Side-chain replacements in a minibinder against a Pseudomonas DUF4259 protein

The target is a DUF4259 domain-containing protein from Pseudomonas, and the sequence used here may be a single domain of it. Its binding site lies mainly on two helical stretches, one largely nonpolar and the other rich in charged residues. All structures and binding outcomes below are computer predictions, not measurements.

Target sequence: MGTWALHAFGNDEAADFLDDLTAKGDLELVTQAVQDAVEQEDYLEAPSAELALAAIEVLCALRGSPSPLFLAQKDLPEWLNAQAGRDAQVSNDTALQAIDRLLGGSSELAELYEESDENDAWRDGVLALRERVAGLAVEPQRRAQAGR

Starting binder, 75 residues: SSSEEREREIEARIIMLEEALEVMREAVEEGDKEAFRPLAPYFVQQLVEFMEEGGDPEEVLRFLEELAEVIAAEQ

Co-folded model of the target and the binder:
């Protein structure tokens, strides 16, 4: 509904998620968004897919691979620095599963773009994110060492 | 790492470089100097890694030309 760009942060769902994330600093928001996209029964609704895409961009940033899109978002670079190496408790494999699902045949978001002239551009952007997550196969365990 | 893993890393690097250029151009169009500021050094770092991974020198030259254009436009 409120969508102004194809990238992960270009919609109202992502904007609300980022507002909550930076205001609360709760990494469980990232974990929950990714897990919900994997666990939704039968059909993945577009709002859940949008939240997952935004959360996965944040996940990449926490794991040392922030995208230009992440770096351009107001308050996110400062928020990332404040995390001091903390990580969300969700695996790269779970993030890959979420991406594959939202690109798949039972995804409302994929169905919406399939009828759009922007489908190829949207899918290319999501697949680029997928490749970045796959490249994070090197040690995600920094999340487990939160010396709190 | 395998030849296939290196190829995937190089391709992913190209995609990141292209995305960074797009975001820099958008920041210039909007006059958003704060968004632009972290992106140029990020781009350079990505380009260095592209070269270290064995990226095509012709692509390096192309990316450098595009970076120069966007920096000039930011001024």
């Amino acid at each position: 509904m409120g969508t102004w760009a194809l990238h992960a942060f270009g919609n109202d769902e992502a904007a609300d998620f980022l507002d909550d994330l930076t205001a609360k600093g709760d990494l469980e928001l990232v974990t929950q968004a990714v897990q919900d996209a994997v666990e939704q029964e039968d059909y993945l609704e577009a709002p859940s897919a949008e939240l997952a895409l935004a959360a996965i961009e944040v996940l990449c940033a926490l794991r040392g691979s922030p995208s230009p899109l992440f770096l351009a978002q107001k308050d996110l670079p400062e928020w990332l620095n404040a995390q001091a190496g903390r990580d969300a408790q969700v695996s790269n494999d779970t993030a890959l599963q979420a991406i594959d699902r939202l690109l798949g045949g039972s995804s409302e978001l994929a169905e919406l773009y399939e009828e759009s002239d922007e489908n190829d551009a949207w899918r290319d952007g999501v697949l680029a994110l997928r490749e970045r997550v796959a490249g994070l196969a090197v040690e995600p365990q920094r999340r487990a060492q939160a010396g709190r | 790492s395998s030849s296939e893993e290196r190829e995937r890393e190089i391709e992913a690097r190209i995609i990141m470089l292209e995305e960074a250029l797009e975001v820099m151009r958008e920041a210039v169009e909007e006059g958003d100097k704060e968004a632009f500021r972290p992106l140029a050094p990020y781009f350079v770092q990505q380009l260095v890694e592209f070269m270290e991974e064995g990226g095509d020198p012709e692509e390096v030259l192309r990316f450098l030309e595009e970076l120069a254009e966007v920096i000039a436009a930011e001024q």

In the starting model, the binder's first helix spans both stretches. Binder R8 forms a salt bridge with target E131, I15 rests on A128 and M16 lies against R132. Binder E19, A20 and V23 gather around target P68 and L69, with E19 also near the like-charged target E57. From the second helix, binder A35 meets target A72, while L39 and Y42 cover P68 and L71. Each variant is compared with the baseline, the best design up to that point.

The replacement P38→L, in the binder's second helix, is expected to reduce affinity. The proline only grazes target L71, and with leucine the model cannot place the binder reliably. Proline restricts the backbone, so its value may lie in shaping this part of the helix.

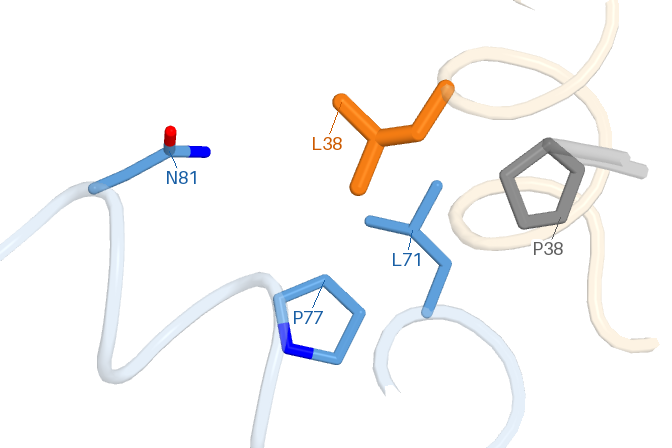
P38→L beside target L71, P77 and N81, with the old side chain in gray, the new one in orange and target residues in blue. In every panel, a dashed line is a polar contact in that particular model; a bond that most other predictions lack is treated as absent in the text.

With Y42→F, also in the second helix, predicted affinity increases. The tyrosine lies on target P68 and L71 and hydrogen-bonds to the backbone of P66. Phenylalanine gives up that bond but keeps the ring against both nonpolar residues, while binder E19 draws back from P68 and L69. The ring appears to matter more than the hydroxyl, whose hydrogen bond may not repay the cost of leaving water. F42 enters the baseline.

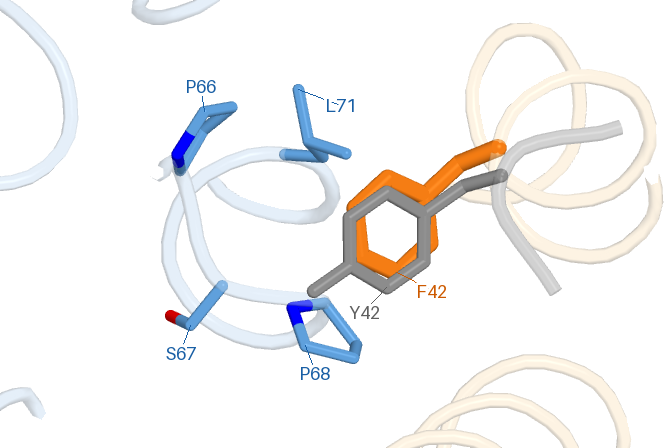
Y42→F with target P66, S67, P68 and L71.

Together, A20→E and L39→I are predicted to be severely damaging. In the baseline, binder A20 sits on target P68 and L39 covers P68 and L71, but the variant has no dependable bound arrangement. A charged group may be crowded against P68, or the branching of isoleucine may fit poorly. This variant cannot separate the two effects.

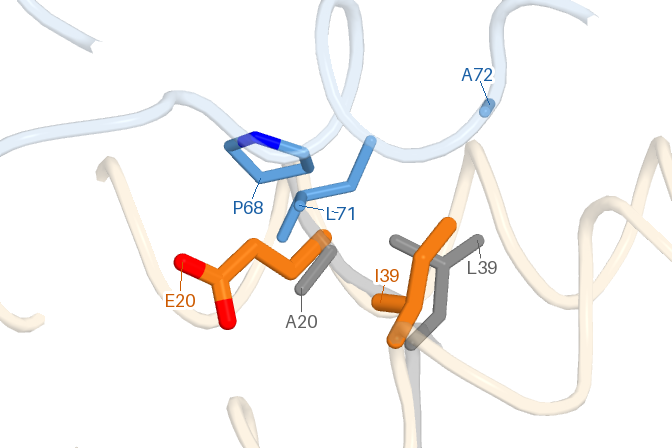
A20→E and L39→I laid onto the earlier design's pose, with target P68, L71 and A72.

F42→L is predicted to diminish binding sharply. The contacts of the phenylalanine with target P68 and L71 give way to an uncertain placement of the binder. Leucine is hydrophobic too, but it probably cannot supply the broad, flat face that an aromatic ring offers a proline.

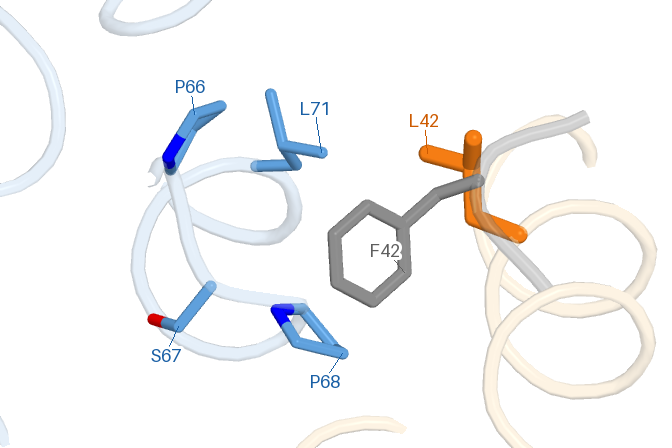
F42→L with target P66, S67, P68 and L71.

For A35→R, the predicted effect is strongly negative. The binder's alanine lies against target A72, and no convincing complex emerges with arginine. Where two methyl groups meet, there is likely little room for a long, charged side chain.

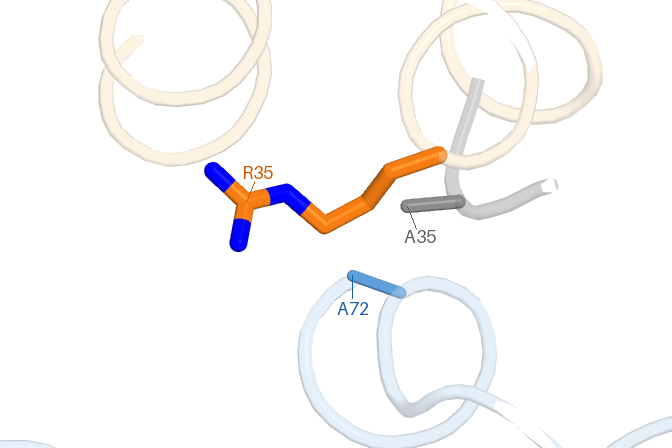
A35→R with target A72.

F42→I is expected to reduce affinity greatly. The ring over target P68 and L71 is again removed, and again the model settles on no reliable pose. Since both tyrosine and phenylalanine support a complex, while leucine and isoleucine do not, the position seems to call for an aromatic residue.

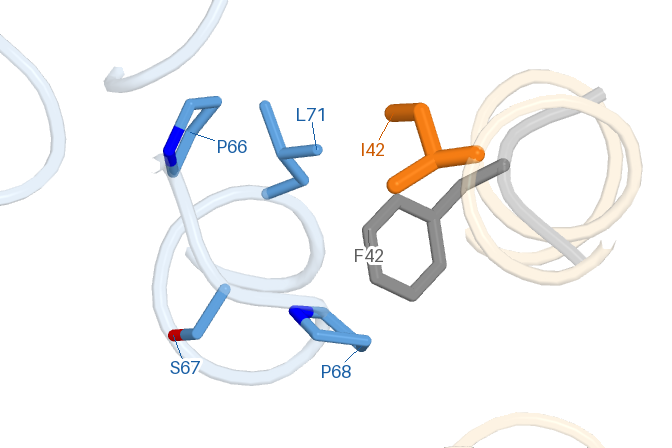
F42→I with target P66, S67, P68 and L71.

When P38→L is made in the baseline carrying F42, predicted affinity decreases steeply. Here the binder's proline is in firmer contact with target L71, and leucine once more leaves the binding geometry unresolved. Both backgrounds favor proline, whether for its compact shape or its hold on the backbone.

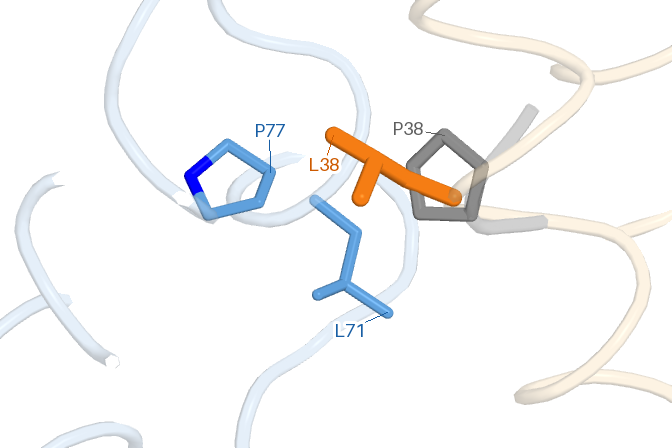
P38→L laid onto the earlier design's pose, with target L71 and P77.

E19→P, in the first helix, is predicted to be highly damaging. The glutamate makes only glancing contact with target P68, so little direct interaction is at stake, yet the variant cannot be positioned with confidence. Proline lacks the amide hydrogen needed within a helix and probably distorts the segment that presents binder M16, A20 and V23.

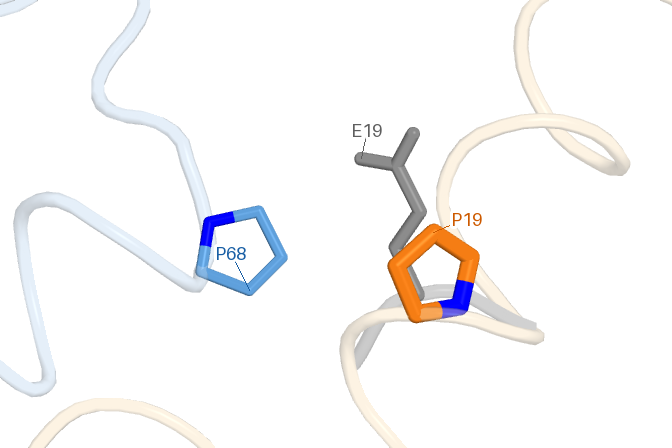
E19→P laid onto the earlier design's pose, with target P68.

V23→I is predicted to be tolerated, with essentially no change in affinity. Like valine, isoleucine rests on target P68 and L69. The binder shifts, bringing its E19 back against P68. The extra carbon is accommodated without evident benefit, and the baseline keeps valine.

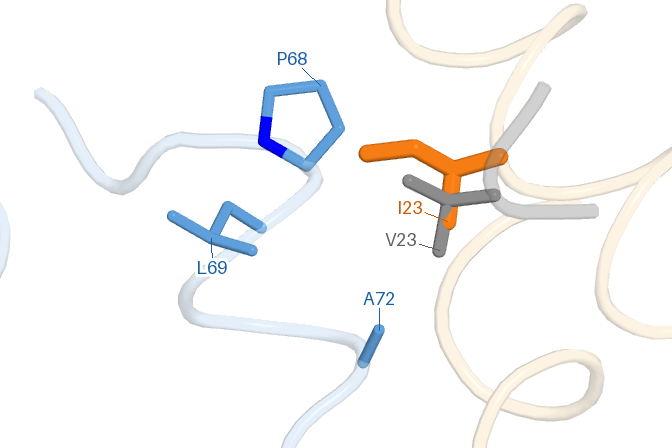
V23→I with target P68, L69 and A72.

With V23→D, the predicted effect is large and negative. The valine's nonpolar contact with target P68 and L69 is replaced by no well-defined interface. Aspartate is similar in size, so the likely difficulties are its charge, which those side chains cannot compensate, and its weak tendency to form helices.

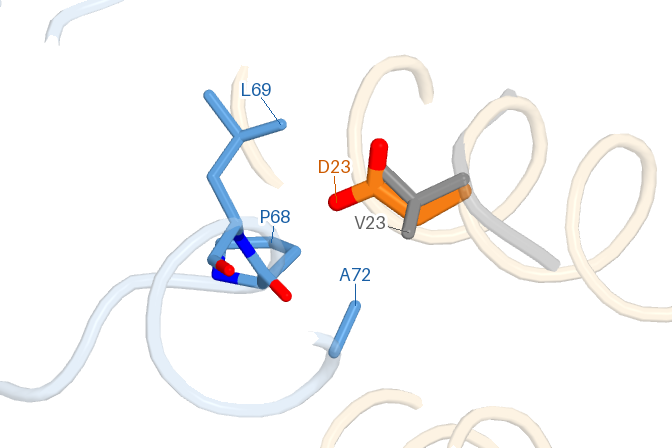
V23→D laid onto the earlier design's pose, with target P68, L69 and A72.

The pair E11→K and E19→Q, both in the first helix, is predicted to boost binding. Binder E11 has no persistent partner, whereas K11 forms a salt bridge with target D124. Q19 lies against target L69, where the glutamate only brushed P68. As the binder moves, its R8 gains packing and a salt bridge with target E131, and its A12 reaches A128. Binder V23, A35 and P38 lose their respective contacts with L69, A72 and L71. Both replacements remove negative charge, which plausibly suits an acidic target, but neither can be credited alone. Both are carried forward.

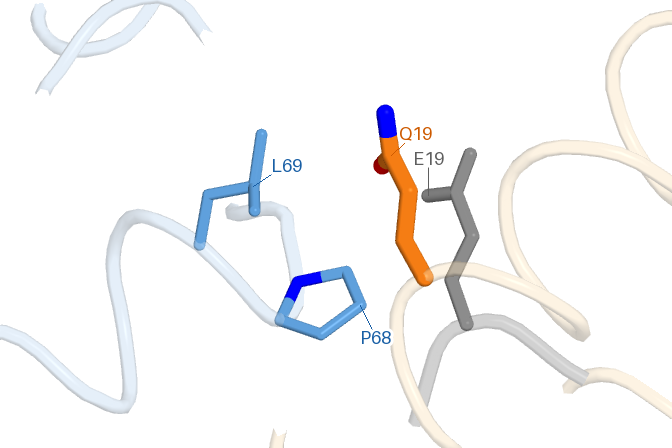
E19→Q with target P68 and L69.

L39→I on its own is expected to enhance affinity. Isoleucine covers target P68 and L71 just as leucine does, so the contacts do not explain the gain. The result casts suspicion on A20→E in the earlier pair, although the baseline has changed since then. I39 is retained.

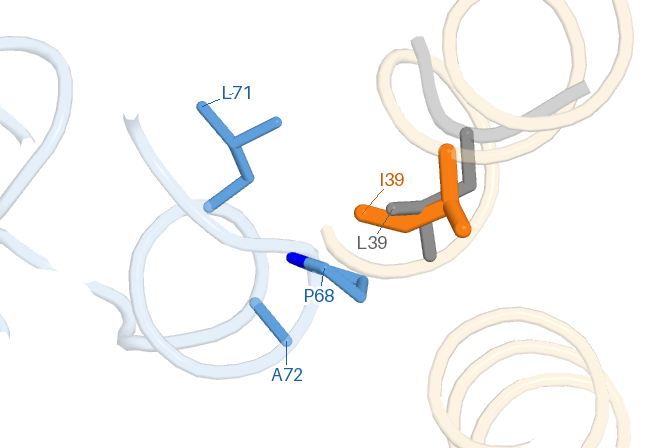
L39→I with target P68, L71 and A72.

M16→E, in the first helix, is predicted to be advantageous. Methionine lies against target P68 and R132. Glutamate keeps the P68 contact and forms a salt bridge with R132, probably a better match for a residue between nonpolar and charged surfaces. The pose changes as well: binder L17 reaches P68 and Q19 reaches target H7, while I39 leaves P68 and L71, and F42 leaves P68. Binder R13 comes close to target R132, a potentially repulsive pairing. E16 joins the baseline.

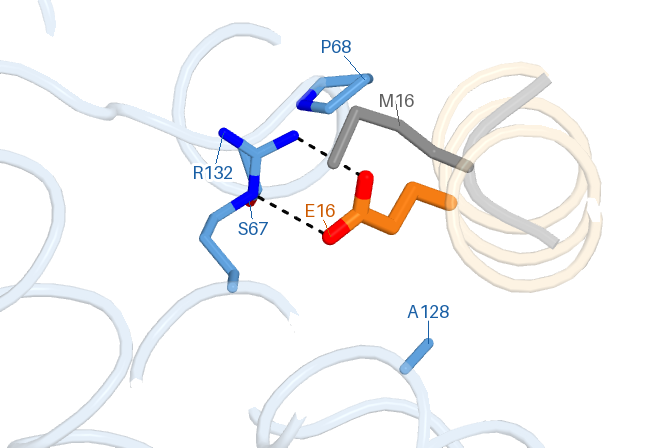
M16→E with target S67, P68, A128 and R132.

After L17→S, predicted affinity decreases greatly. The leucine rests on target P68, but serine makes no lasting contact. Binder E16 also loses P68, and Q19 and V23 both lose target H7. These wider losses suggest that the leucine helps seat the first helix, and a small polar residue may also destabilize the helix itself.

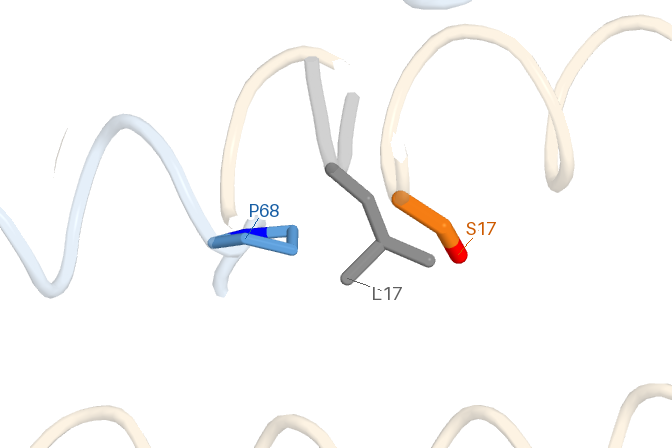
L17→S with target P68.

A12→F leaves predicted affinity about the same. The binder's alanine touches target A128 and E131, and phenylalanine keeps these contacts while extending to L127. There is evidently room for a ring in the model, but the added contact brings no clear advantage, so alanine stays.

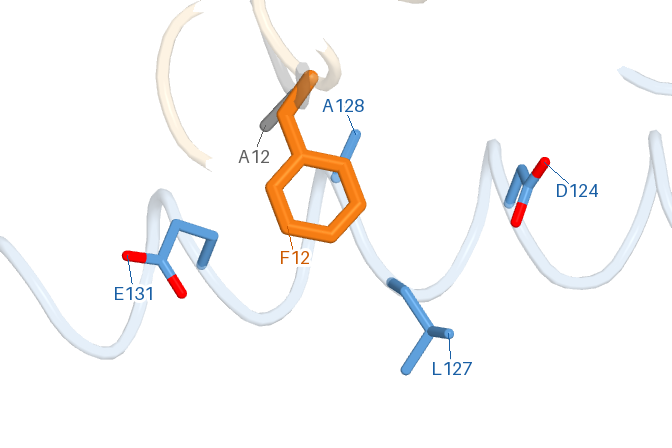
A12→F with target D124, L127, A128 and E131.

For I39→L, which restores the original residue, the predicted effect is positive. In this baseline isoleucine lies on target A72, and leucine does the same. The differences are elsewhere: binder F42 leaves target P77 and settles on P68, L71 and A72, while L17 loses its contact with P68. Leucine may let the aromatic ring sit better in the pose adopted since M16→E, which would explain why the preference at position 39 reverses. L39 is kept.

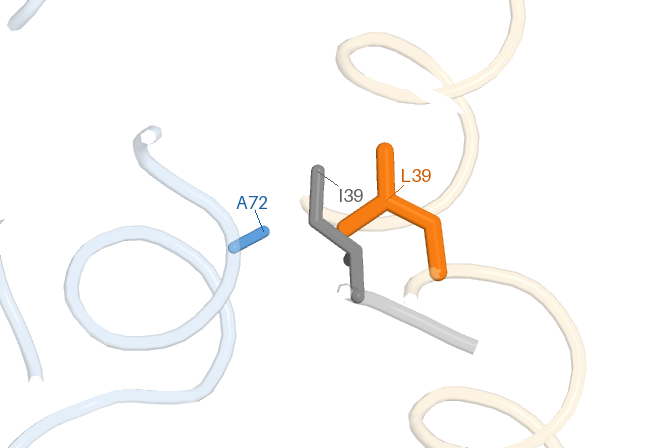
I39→L with target A72.

This variant is the best design overall, and its predicted binding is much stronger than that of the starting binder. Its net replacements are E11→K, M16→E, E19→Q and Y42→F.

Final binder: SSSEEREREIKARIIELEQALEVMREAVEEGDKEAFRPLAPFFVQQLVEFMEEGGDPEEVLRFLEELAEVIAAEQ

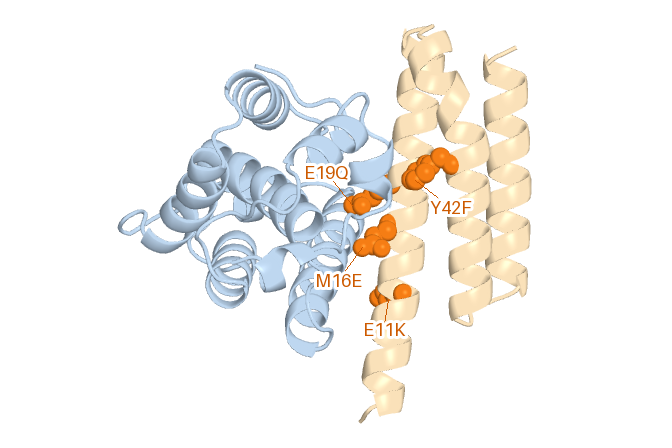
The whole final complex, with the target in pale blue, the binder in pale orange and the side chains that differ from the start as orange spheres.

The final interface is modelled with confidence and centers on target P68, which binder E16, A20, F42 and Q46 surround. Around P68, L71 and A72, the predictions favor an aromatic ring at binder position 42, preferably phenylalanine, and a branched hydrophobic residue at 39, where the choice between leucine and isoleucine depends on the background. Position 23 suits valine or isoleucine. Nearby, binder Q19 lies on target H7 and L69, and E26 rests on W4 and hydrogen-bonds to H7, although position 26 is never varied.

Along the target's charged helix, the predictions favor complementary charges, with binder E16 facing R132 and R8 facing E131, while A12 and I15 cover A128. K11 and Q19 are favored as a pair, though the salt bridge from K11 to target D124 is not a steady feature of the final model. Like charges remain close where binder E9 meets target E131 and binder R13 meets R132, and their cost is untested.

The predictions also favor keeping binder P38 and L17, even though neither is a steady contact in the final complex. They argue against leucine or isoleucine at 42, proline at 19, aspartate at 23, arginine at 35 and, less certainly, glutamate at 20. Extra bulk at 12 or 23 offers no expected gain.